# Mutating a helical minibinder against a DUF4145 protein

A lone tyrosine, the only one in its chain, marks a helical surface on our target, a DUF4145 domain-containing protein from Pseudomonadota. The binder is a 63-residue miniprotein with two helices.

Target sequence: MLDEVYAALHADSRRLAMMGARAIIDKAIGRRIGDKGNFAKGLDELQKANLLSQQERPIIEAAFDAGSAAMHRGHQPSADSLNTTIDIVERVIHAEILEEKAKELVAATPKRAPRAANSATEKRDTAG

Starting binder: DRELLALLMEFVATVRQYRRVVRALESGADMSGSERRALIAEARYLVEKLRNIQRQIEYAQRQ

Predicted structure:
Amino acid sequence: MLDEVYAALHADSRRLAMMGARAIIDKAIGRRIGDKGNFAKGLDELQKANLLSQQERPIIEAAFDAGSAAMHRGHQPSADSLNTTIDIVERVIHAEILEEKAKELVAATPKRAPRAANSATEKRDTAG
Amino acid sequence: DRELLALLMEFVATVRQYRRVVRALESGADMSGSERRALIAEARYLVEKLRNIQRQIEYAQRQ
């Protein structure tokens, strides 16, 4: 019946959304700490940047640690866990957009400073 | 980079649209069968859209 179709579709969509959200979070962590050798350290950095609240952190850890609890399949993220994850992802994406805009602004600024590096009036003092 | 960020924003927007459809299905105890079928169809469309966006994100990350 329609209820069975809804239930299957709902579980599949949660899995897809969480996979995409994890990839985005991993990318942001990698940009902030150089590599992603330590997820917990990455979450620390997200908290420092106000992209992850103290209340949200255990929700994210549970959502992504479900695989580390050696649960194979069958673990489905709750709707609340997904909602929290998406809120965090949105903050991360907005921070990335601001960083890209800042990079563009910096790139436009250096044009005002001609590099005098080639202005080295090289004296030929080999006759010396 | 801009294309990747646009894809990520579209991903988030699509997930939020899906959440609204799911909330309507869960809270609409009095909706007709026709209305319910339309919302389920929209949910299916949004799931397919999520899959397509994820494929595009994966491609963009590999260059």

Structures and outcomes alike are computed, not measured, so each change in binding reflects a model's opinion of the interface. Every mutation is made in the binder, and each mutant is built from and compared with the best design so far, the incumbent. The first incumbent is the starting binder, which the model cannot place on the target with confidence.

## 1. Arg51 to Lys

Problem: Arg51, in helix 2, has no dependable contacts. Changing it to Lys leaves predicted binding about equal. True or false?

Solution: True. Lysine keeps the positive charge, and the binder's position remains uncertain. The incumbent stays.

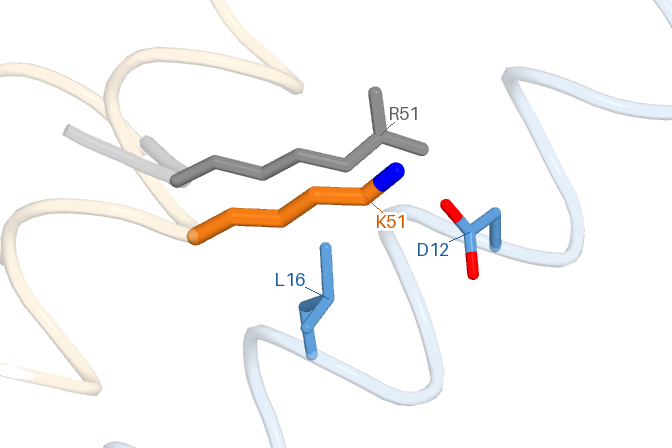
Arg51 to Lys near target Asp12 and Leu16, with the old side chain gray, the new one orange and target residues blue. In every panel, a dashed line is a polar contact in that particular model; the text follows the consensus of the predictions, so the two can differ.

## 2. Asp1 to Thr and Leu5 to Arg

Problem: Neither Asp1, in the opening loop, nor Leu5, in helix 1, has known partners. Which way does predicted affinity move with Asp1 to Thr and Leu5 to Arg?

Solution: Downward, so both are dropped. Together they make the binder more positive, but no reliable pose emerges and neither can be blamed alone.

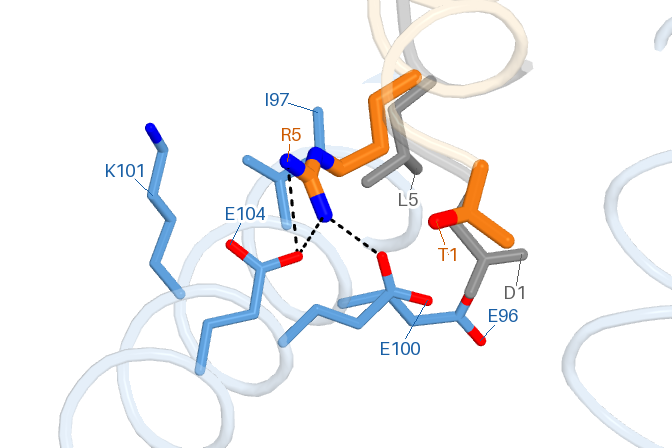
Leu5 to Arg and Asp1 to Thr, shown with target Glu96, Ile97, Glu100, Lys101 and Glu104.

## 3. Val22 to Met

Problem: Val22, in helix 1, has no established contacts. Does Val22 to Met reduce predicted affinity?

Solution: No, it seems steady. The longer, flexible methionine lies against target Tyr6 and His10, but this brings no clear gain, and valine stays.

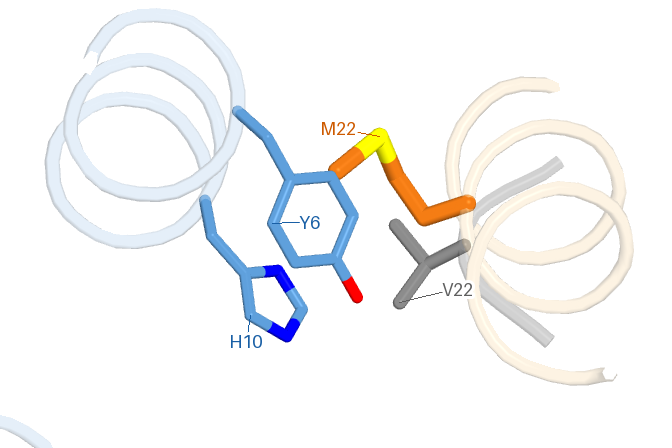
Val22 to Met beside target Tyr6 and His10.

## 4. Leu5 to Asp and Tyr18 to Ile

Problem: Both helix 1 residues lack trustworthy contacts. With Leu5 to Asp and Tyr18 to Ile, the mutant is predicted to match the incumbent. True or false?

Solution: True, roughly. Adding a charge and removing an aromatic ring leaves the docking unresolved. Neither mutation is kept.

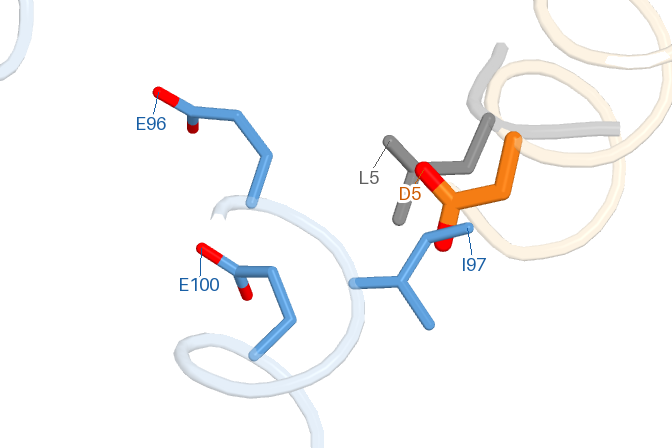
Leu5 to Asp near target Glu96, Ile97 and Glu100.

## 5. Phe11 to Val

Problem: Phe11 sits in helix 1, its partners undetermined. Where does Phe11 to Val take modelled affinity?

Solution: Downward, and phenylalanine stays. Valine offers much less nonpolar surface, which may matter, though there is no firm pose to confirm it.

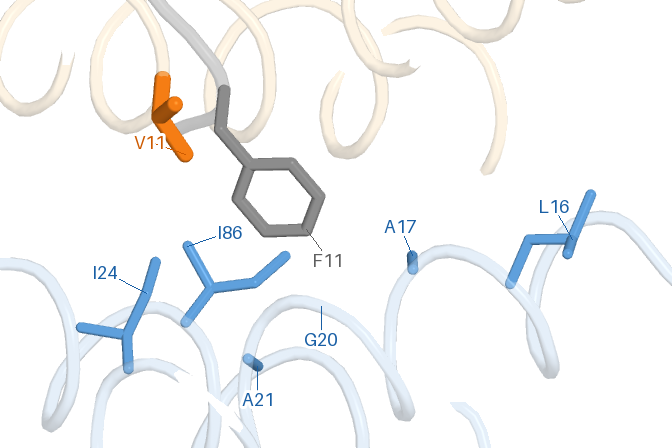
Phe11 to Val with target Leu16, Ala17, Gly20, Ala21, Ile24 and Ile86.

## 6. Arg2 to Ala

Problem: Arg2 begins helix 1 and has no assignable contacts. Does Arg2 to Ala weaken predicted binding?

Solution: No, it seems unchanged. The binder is still unplaced, and losing this charge makes no evident difference. The incumbent stands.

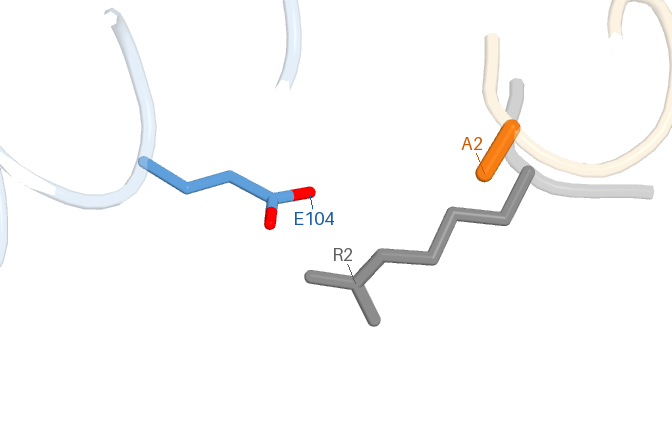
Arg2 to Ala near target Glu104.

## 7. Leu5 to Ile and Val22 to Ile

Problem: Neither helix 1 position has settled partners in the incumbent. Leu5 to Ile with Val22 to Ile leaves computed binding about the same. True or false?

Solution: False; the mutant is predicted to bind worse and is discarded. Both mutations preserve nonpolar character, and no dependable contacts explain the drop.

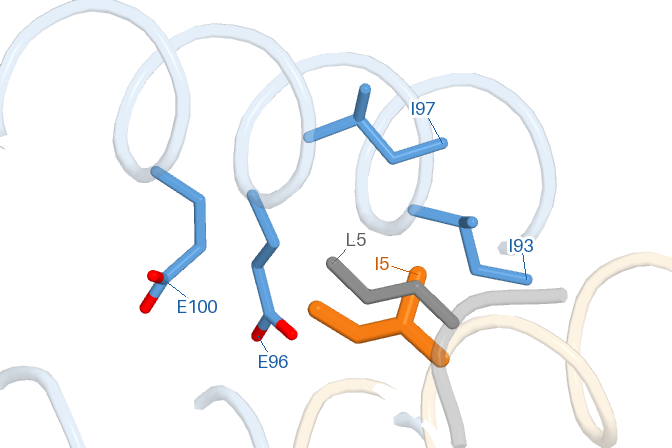
Leu5 to Ile near target Ile93, Glu96, Ile97 and Glu100.

## 8. Val22 to Ile

Problem: Val22 still has no defined partners. Which way does predicted affinity move with Val22 to Ile alone?

Solution: Nowhere much, and the pose stays uncertain. This suggests that the previous loss comes from Leu5 to Ile, alone or through the combination. Valine remains.

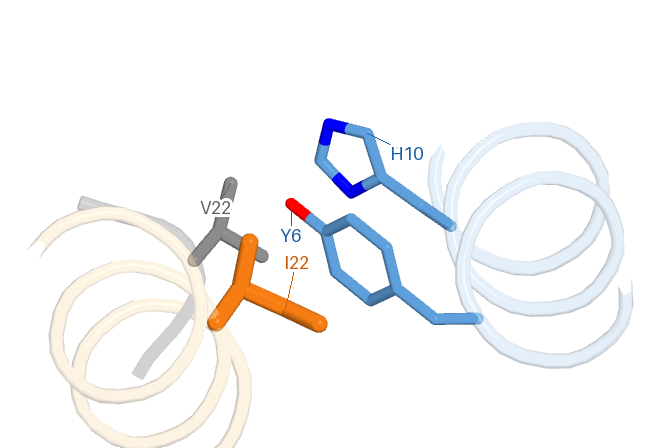
Val22 to Ile beside target Tyr6 and His10.

## 9. Val12 to Phe

Problem: Val12, in helix 1, has no reliable contacts. Does Val12 to Phe reduce expected affinity?

Solution: Yes, it seems to fall, so valine stays. The ring may be too bulky here, but without a credible pose that is a guess.

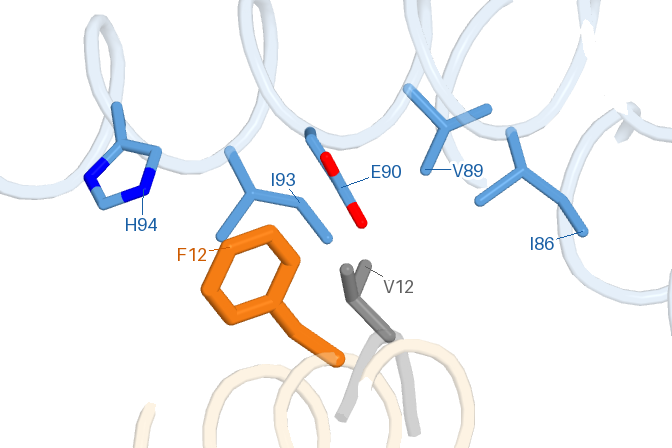
Val12 to Phe with target Ile86, Val89, Glu90, Ile93 and His94.

## 10. Leu8 to Gln

Problem: Leu8, in helix 1, likewise has no known partners. The Leu8 to Gln mutant and the incumbent are predicted to bind about equally. True or false?

Solution: False; the mutant is predicted to bind far better and becomes the incumbent. The binder now has a defined pose, with Gln8 resting on target Ile24 and Ile93. Those nonpolar contacts do not explain why glutamine beats leucine. Perhaps its polar tip disfavors competing arrangements, letting one prevail.

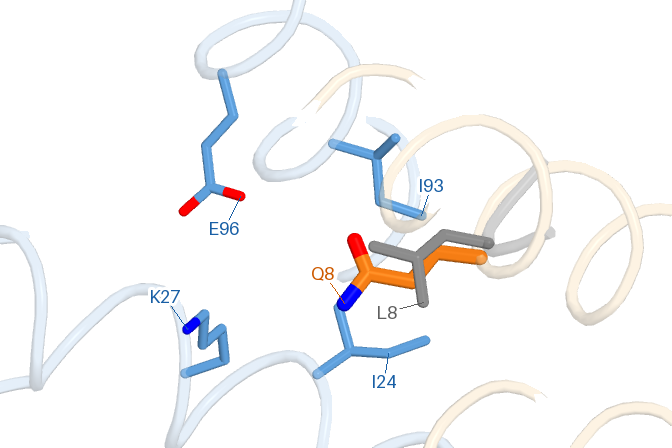
Leu8 to Gln with target Ile24, Lys27, Ile93 and Glu96.

## 11. Glu26 to Asp

Problem: Glu26, late in helix 1, only grazes target Tyr6. In which direction does Glu26 to Asp move predicted affinity?

Solution: It stays about level. The shorter acid forms a hydrogen bond with target Tyr6, but a bond at the rim may gain little over bonding to water. Glutamate is retained.

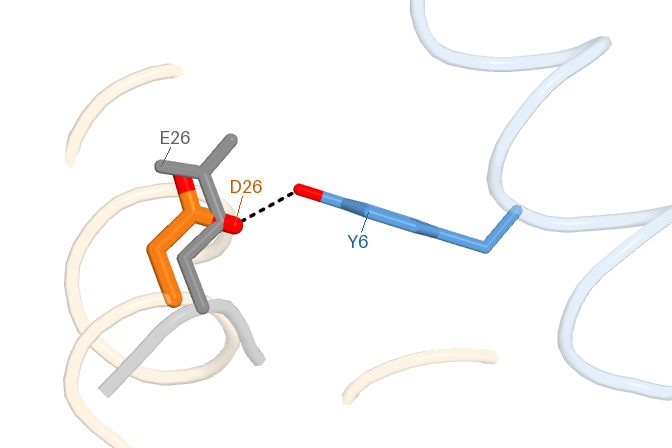
Glu26 to Asp beside target Tyr6.

## 12. Gln54 to Tyr

Problem: Gln54, in helix 2, just brushes target Gly20. Does Gln54 to Tyr reduce modelled affinity?

Solution: No, the prediction rises sharply, and this mutant is the new incumbent. Tyr54 packs against target Met19 and Gly20. Glycine has no side chain, so it probably leaves a shallow hollow that a flat ring can cover.

Binder Gln61 also gains a hydrogen bond to the backbone of target Ala23 and leans on target Lys27. The improvement comes even though binder Tyr18 loses its hydrogen bond to target Ser13 and binder Arg51 approaches the like charge of target Arg15.

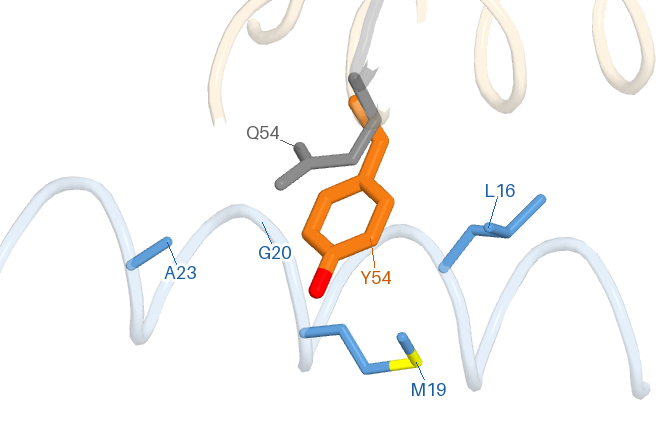
Gln54 to Tyr with target Leu16, Met19, Gly20 and Ala23.

## 13. Phe11 to Ser

Problem: In helix 1, Phe11 now lies on target Ala17 and Gly20. Phe11 to Ser leaves predicted binding about equal. True or false?

Solution: False; predicted binding is far worse, and phenylalanine stays. Ser11 scarcely reaches target Ile24. Binder Tyr54 slips from target Met19 to Leu16, and binder Gln61 loses its backbone hydrogen bond. Binder Tyr18 regains target Ser13 and binder Leu50 meets target Ala17, without making up the loss. As with valine, the side chain is probably too small to fill the space over the target's alanine and glycine.

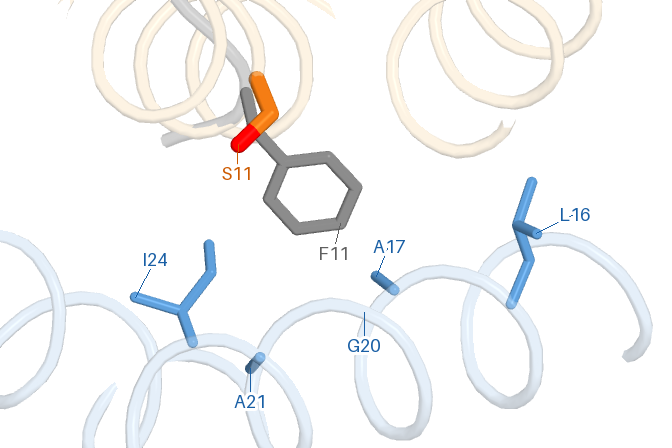
Phe11 to Ser with target Leu16, Ala17, Gly20, Ala21 and Ile24.

## 14. Met9 to Leu

Problem: Met9, in helix 1, packs against target Ile93, His94 and Ile97. Which way does computed affinity go with Met9 to Leu?

Solution: It holds roughly still. Leucine touches the same residues, suggesting that either medium-sized nonpolar side chain serves. Methionine stays.

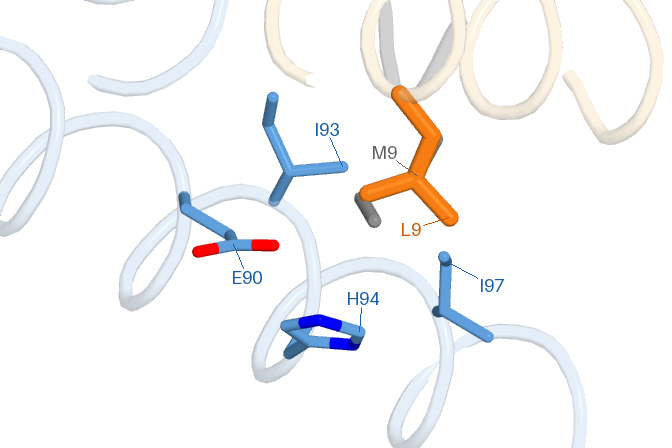
Met9 to Leu with target Glu90, Ile93, His94 and Ile97.

## 15. Leu5 to Phe and Ala43 to Phe

Problem: Leu5, in helix 1, rests on target Glu96 and Ile97, while Ala43, in helix 2, hardly reaches target Leu9. Do Leu5 to Phe and Ala43 to Phe together reduce predicted affinity?

Solution: No, it seems to increase, and both are carried forward. Phe5 keeps leucine's partners and adds target Arg31 and Glu100. Phe43 spreads over target Tyr6, Leu9, His10 and Ser13. Binder Tyr18 recovers its hydrogen bond to target Ser13 but leaves His10, and binder Met9 leaves target Ile97. The rings probably bury more surface at both ends of the site, but neither is tested alone, so the credit cannot be divided.

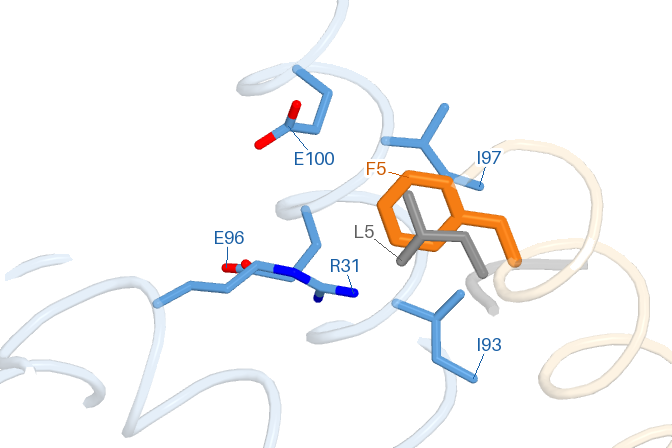
Leu5 to Phe with target Arg31, Ile93, Glu96, Ile97 and Glu100.

## 16. Glu26 to Gln

Problem: Helix 1's Glu26 now forms a hydrogen bond with target Tyr6. The Glu26 to Gln mutant is expected to bind about as well as the incumbent. True or false?

Solution: True. The neutral amide keeps that bond, so the charge appears dispensable. Binder Arg36 gains a salt bridge with target Asp3 and binder Arg37 touches target Leu2, with no clear benefit. The incumbent stays.

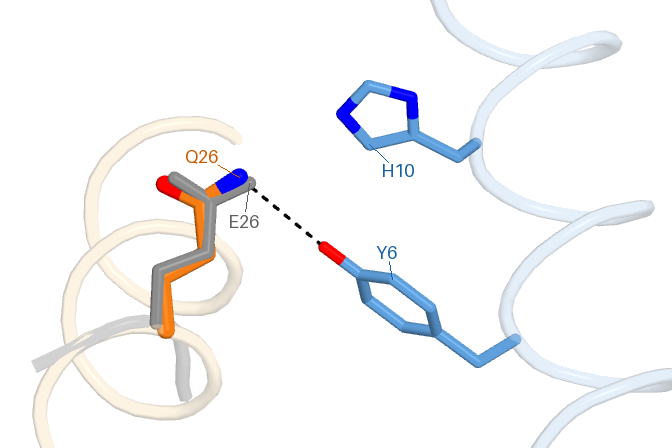
Glu26 to Gln beside target Tyr6 and His10.

## 17. Arg19 to Met

Problem: Arg19, in helix 1, skims target Ala79, Leu82 and Asn83. Where does Arg19 to Met move predicted affinity?

Solution: Hardly anywhere, so arginine stays. Met19 settles against target Leu82 and Asn83, binder Val12 meets target Ile86, and binder Arg36 pairs with target Asp3. Binder Tyr18, however, loses its hydrogen bond to target Ser13. The gains and the loss may cancel.

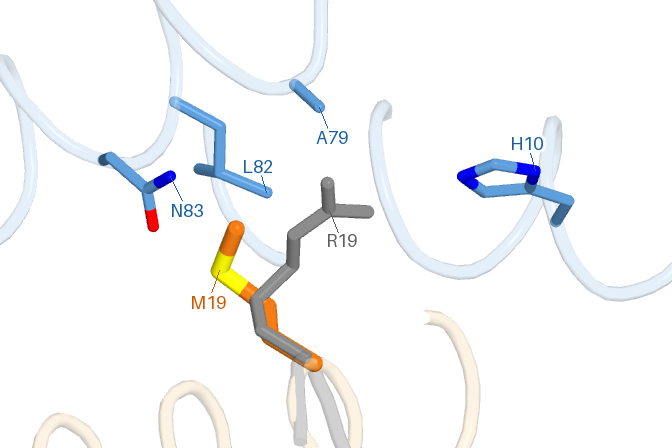
Arg19 to Met with target His10, Ala79, Leu82 and Asn83.

## 18. Val22 to Ile

Problem: In the present incumbent, helix 1's Val22 packs against target His10. Does Val22 to Ile reduce predicted affinity here?

Solution: No, it again seems steady. Isoleucine keeps the same partner, and the salt bridge between binder Arg36 and target Asp3 reappears without an evident payoff. The position seems tolerant of modest nonpolar changes, and valine is kept.

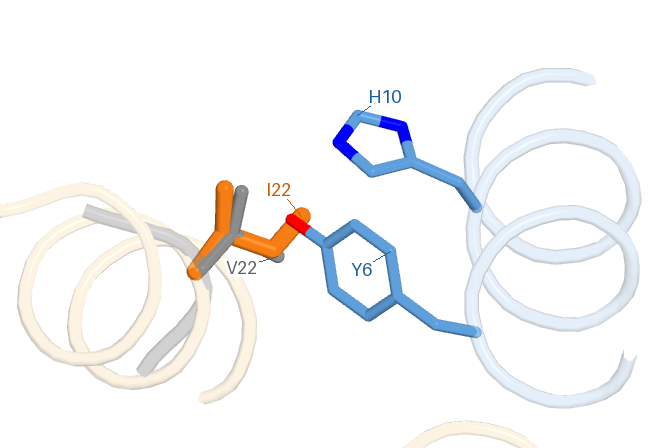
Val22 to Ile with target Tyr6 and His10.

## 19. Phe11 to His

Problem: Phe11, in helix 1, covers target Ala17, Gly20 and Ile24. Phe11 to His leaves modelled binding about equal. True or false?

Solution: False; the mutant is predicted to bind far worse and is set aside. The binder adopts a different pose, with His11 only grazing target Ala8, Ala11 and Ser13. Histidine has a ring, but a smaller, polar one. Taken with valine and serine, this suggests that the position needs both bulk and nonpolar character.

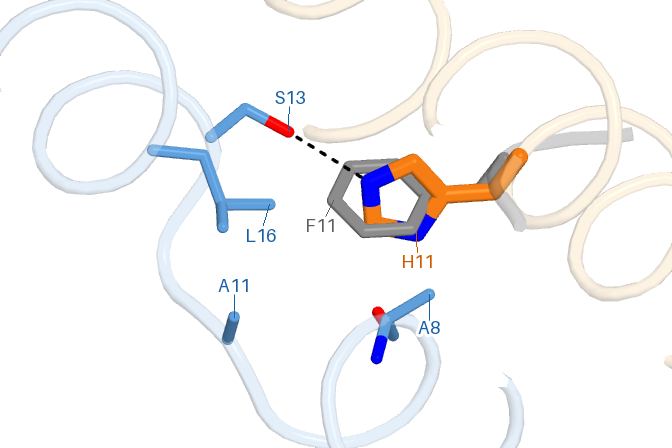
Phe11 to His with target Ala8, Ala11, Ser13 and Leu16, the incumbent laid onto the mutant's pose.

## What the target wants

The best design is mutant 15, which carries Leu5 to Phe, Leu8 to Gln, Ala43 to Phe and Gln54 to Tyr. It is predicted to bind far better than the start, with a confidently modelled interface.

Final binder: DRELFALQMEFVATVRQYRRVVRALESGADMSGSERRALIAEFRYLVEKLRNIYRQIEYAQRQ

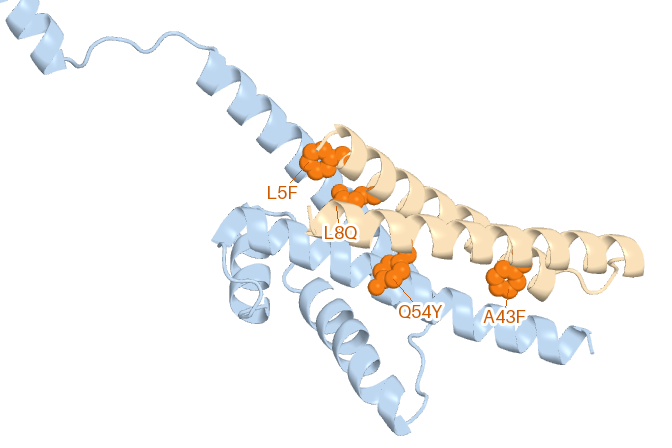
The final complex, with the target pale blue, the binder pale orange and side chains that differ from the start as orange spheres.

The predictions favor large rings over the target's small residues around Ala17 and Gly20, supplied by binder Phe11 and Tyr54. They strongly prefer glutamine to leucine at binder position 8, against target Ile24 and Ile93. They also favor Phe5 and Phe43 as a pair, the first near target Ile97 and the second across target Tyr6, Leu9 and His10.

Polar contacts support this packing in the model, though their individual worth is not established. Binder Arg16 forms salt bridges with target Asp87 and Glu90, and binder Arg51 with target Asp12. Binder Tyr18, Glu26 and Gln61 make hydrogen bonds to target Ser13, Tyr6 and the Ala23 backbone, respectively.

Binder positions 9, 19, 22 and 26 tolerate the substitutions tried, and extra contacts there bring no predicted gain. Above all, the predictions argue against a smaller or more polar side chain at binder position 11. More tentatively, since those mutants lack a reliable pose, they discourage phenylalanine at binder position 12 and isoleucine at position 5.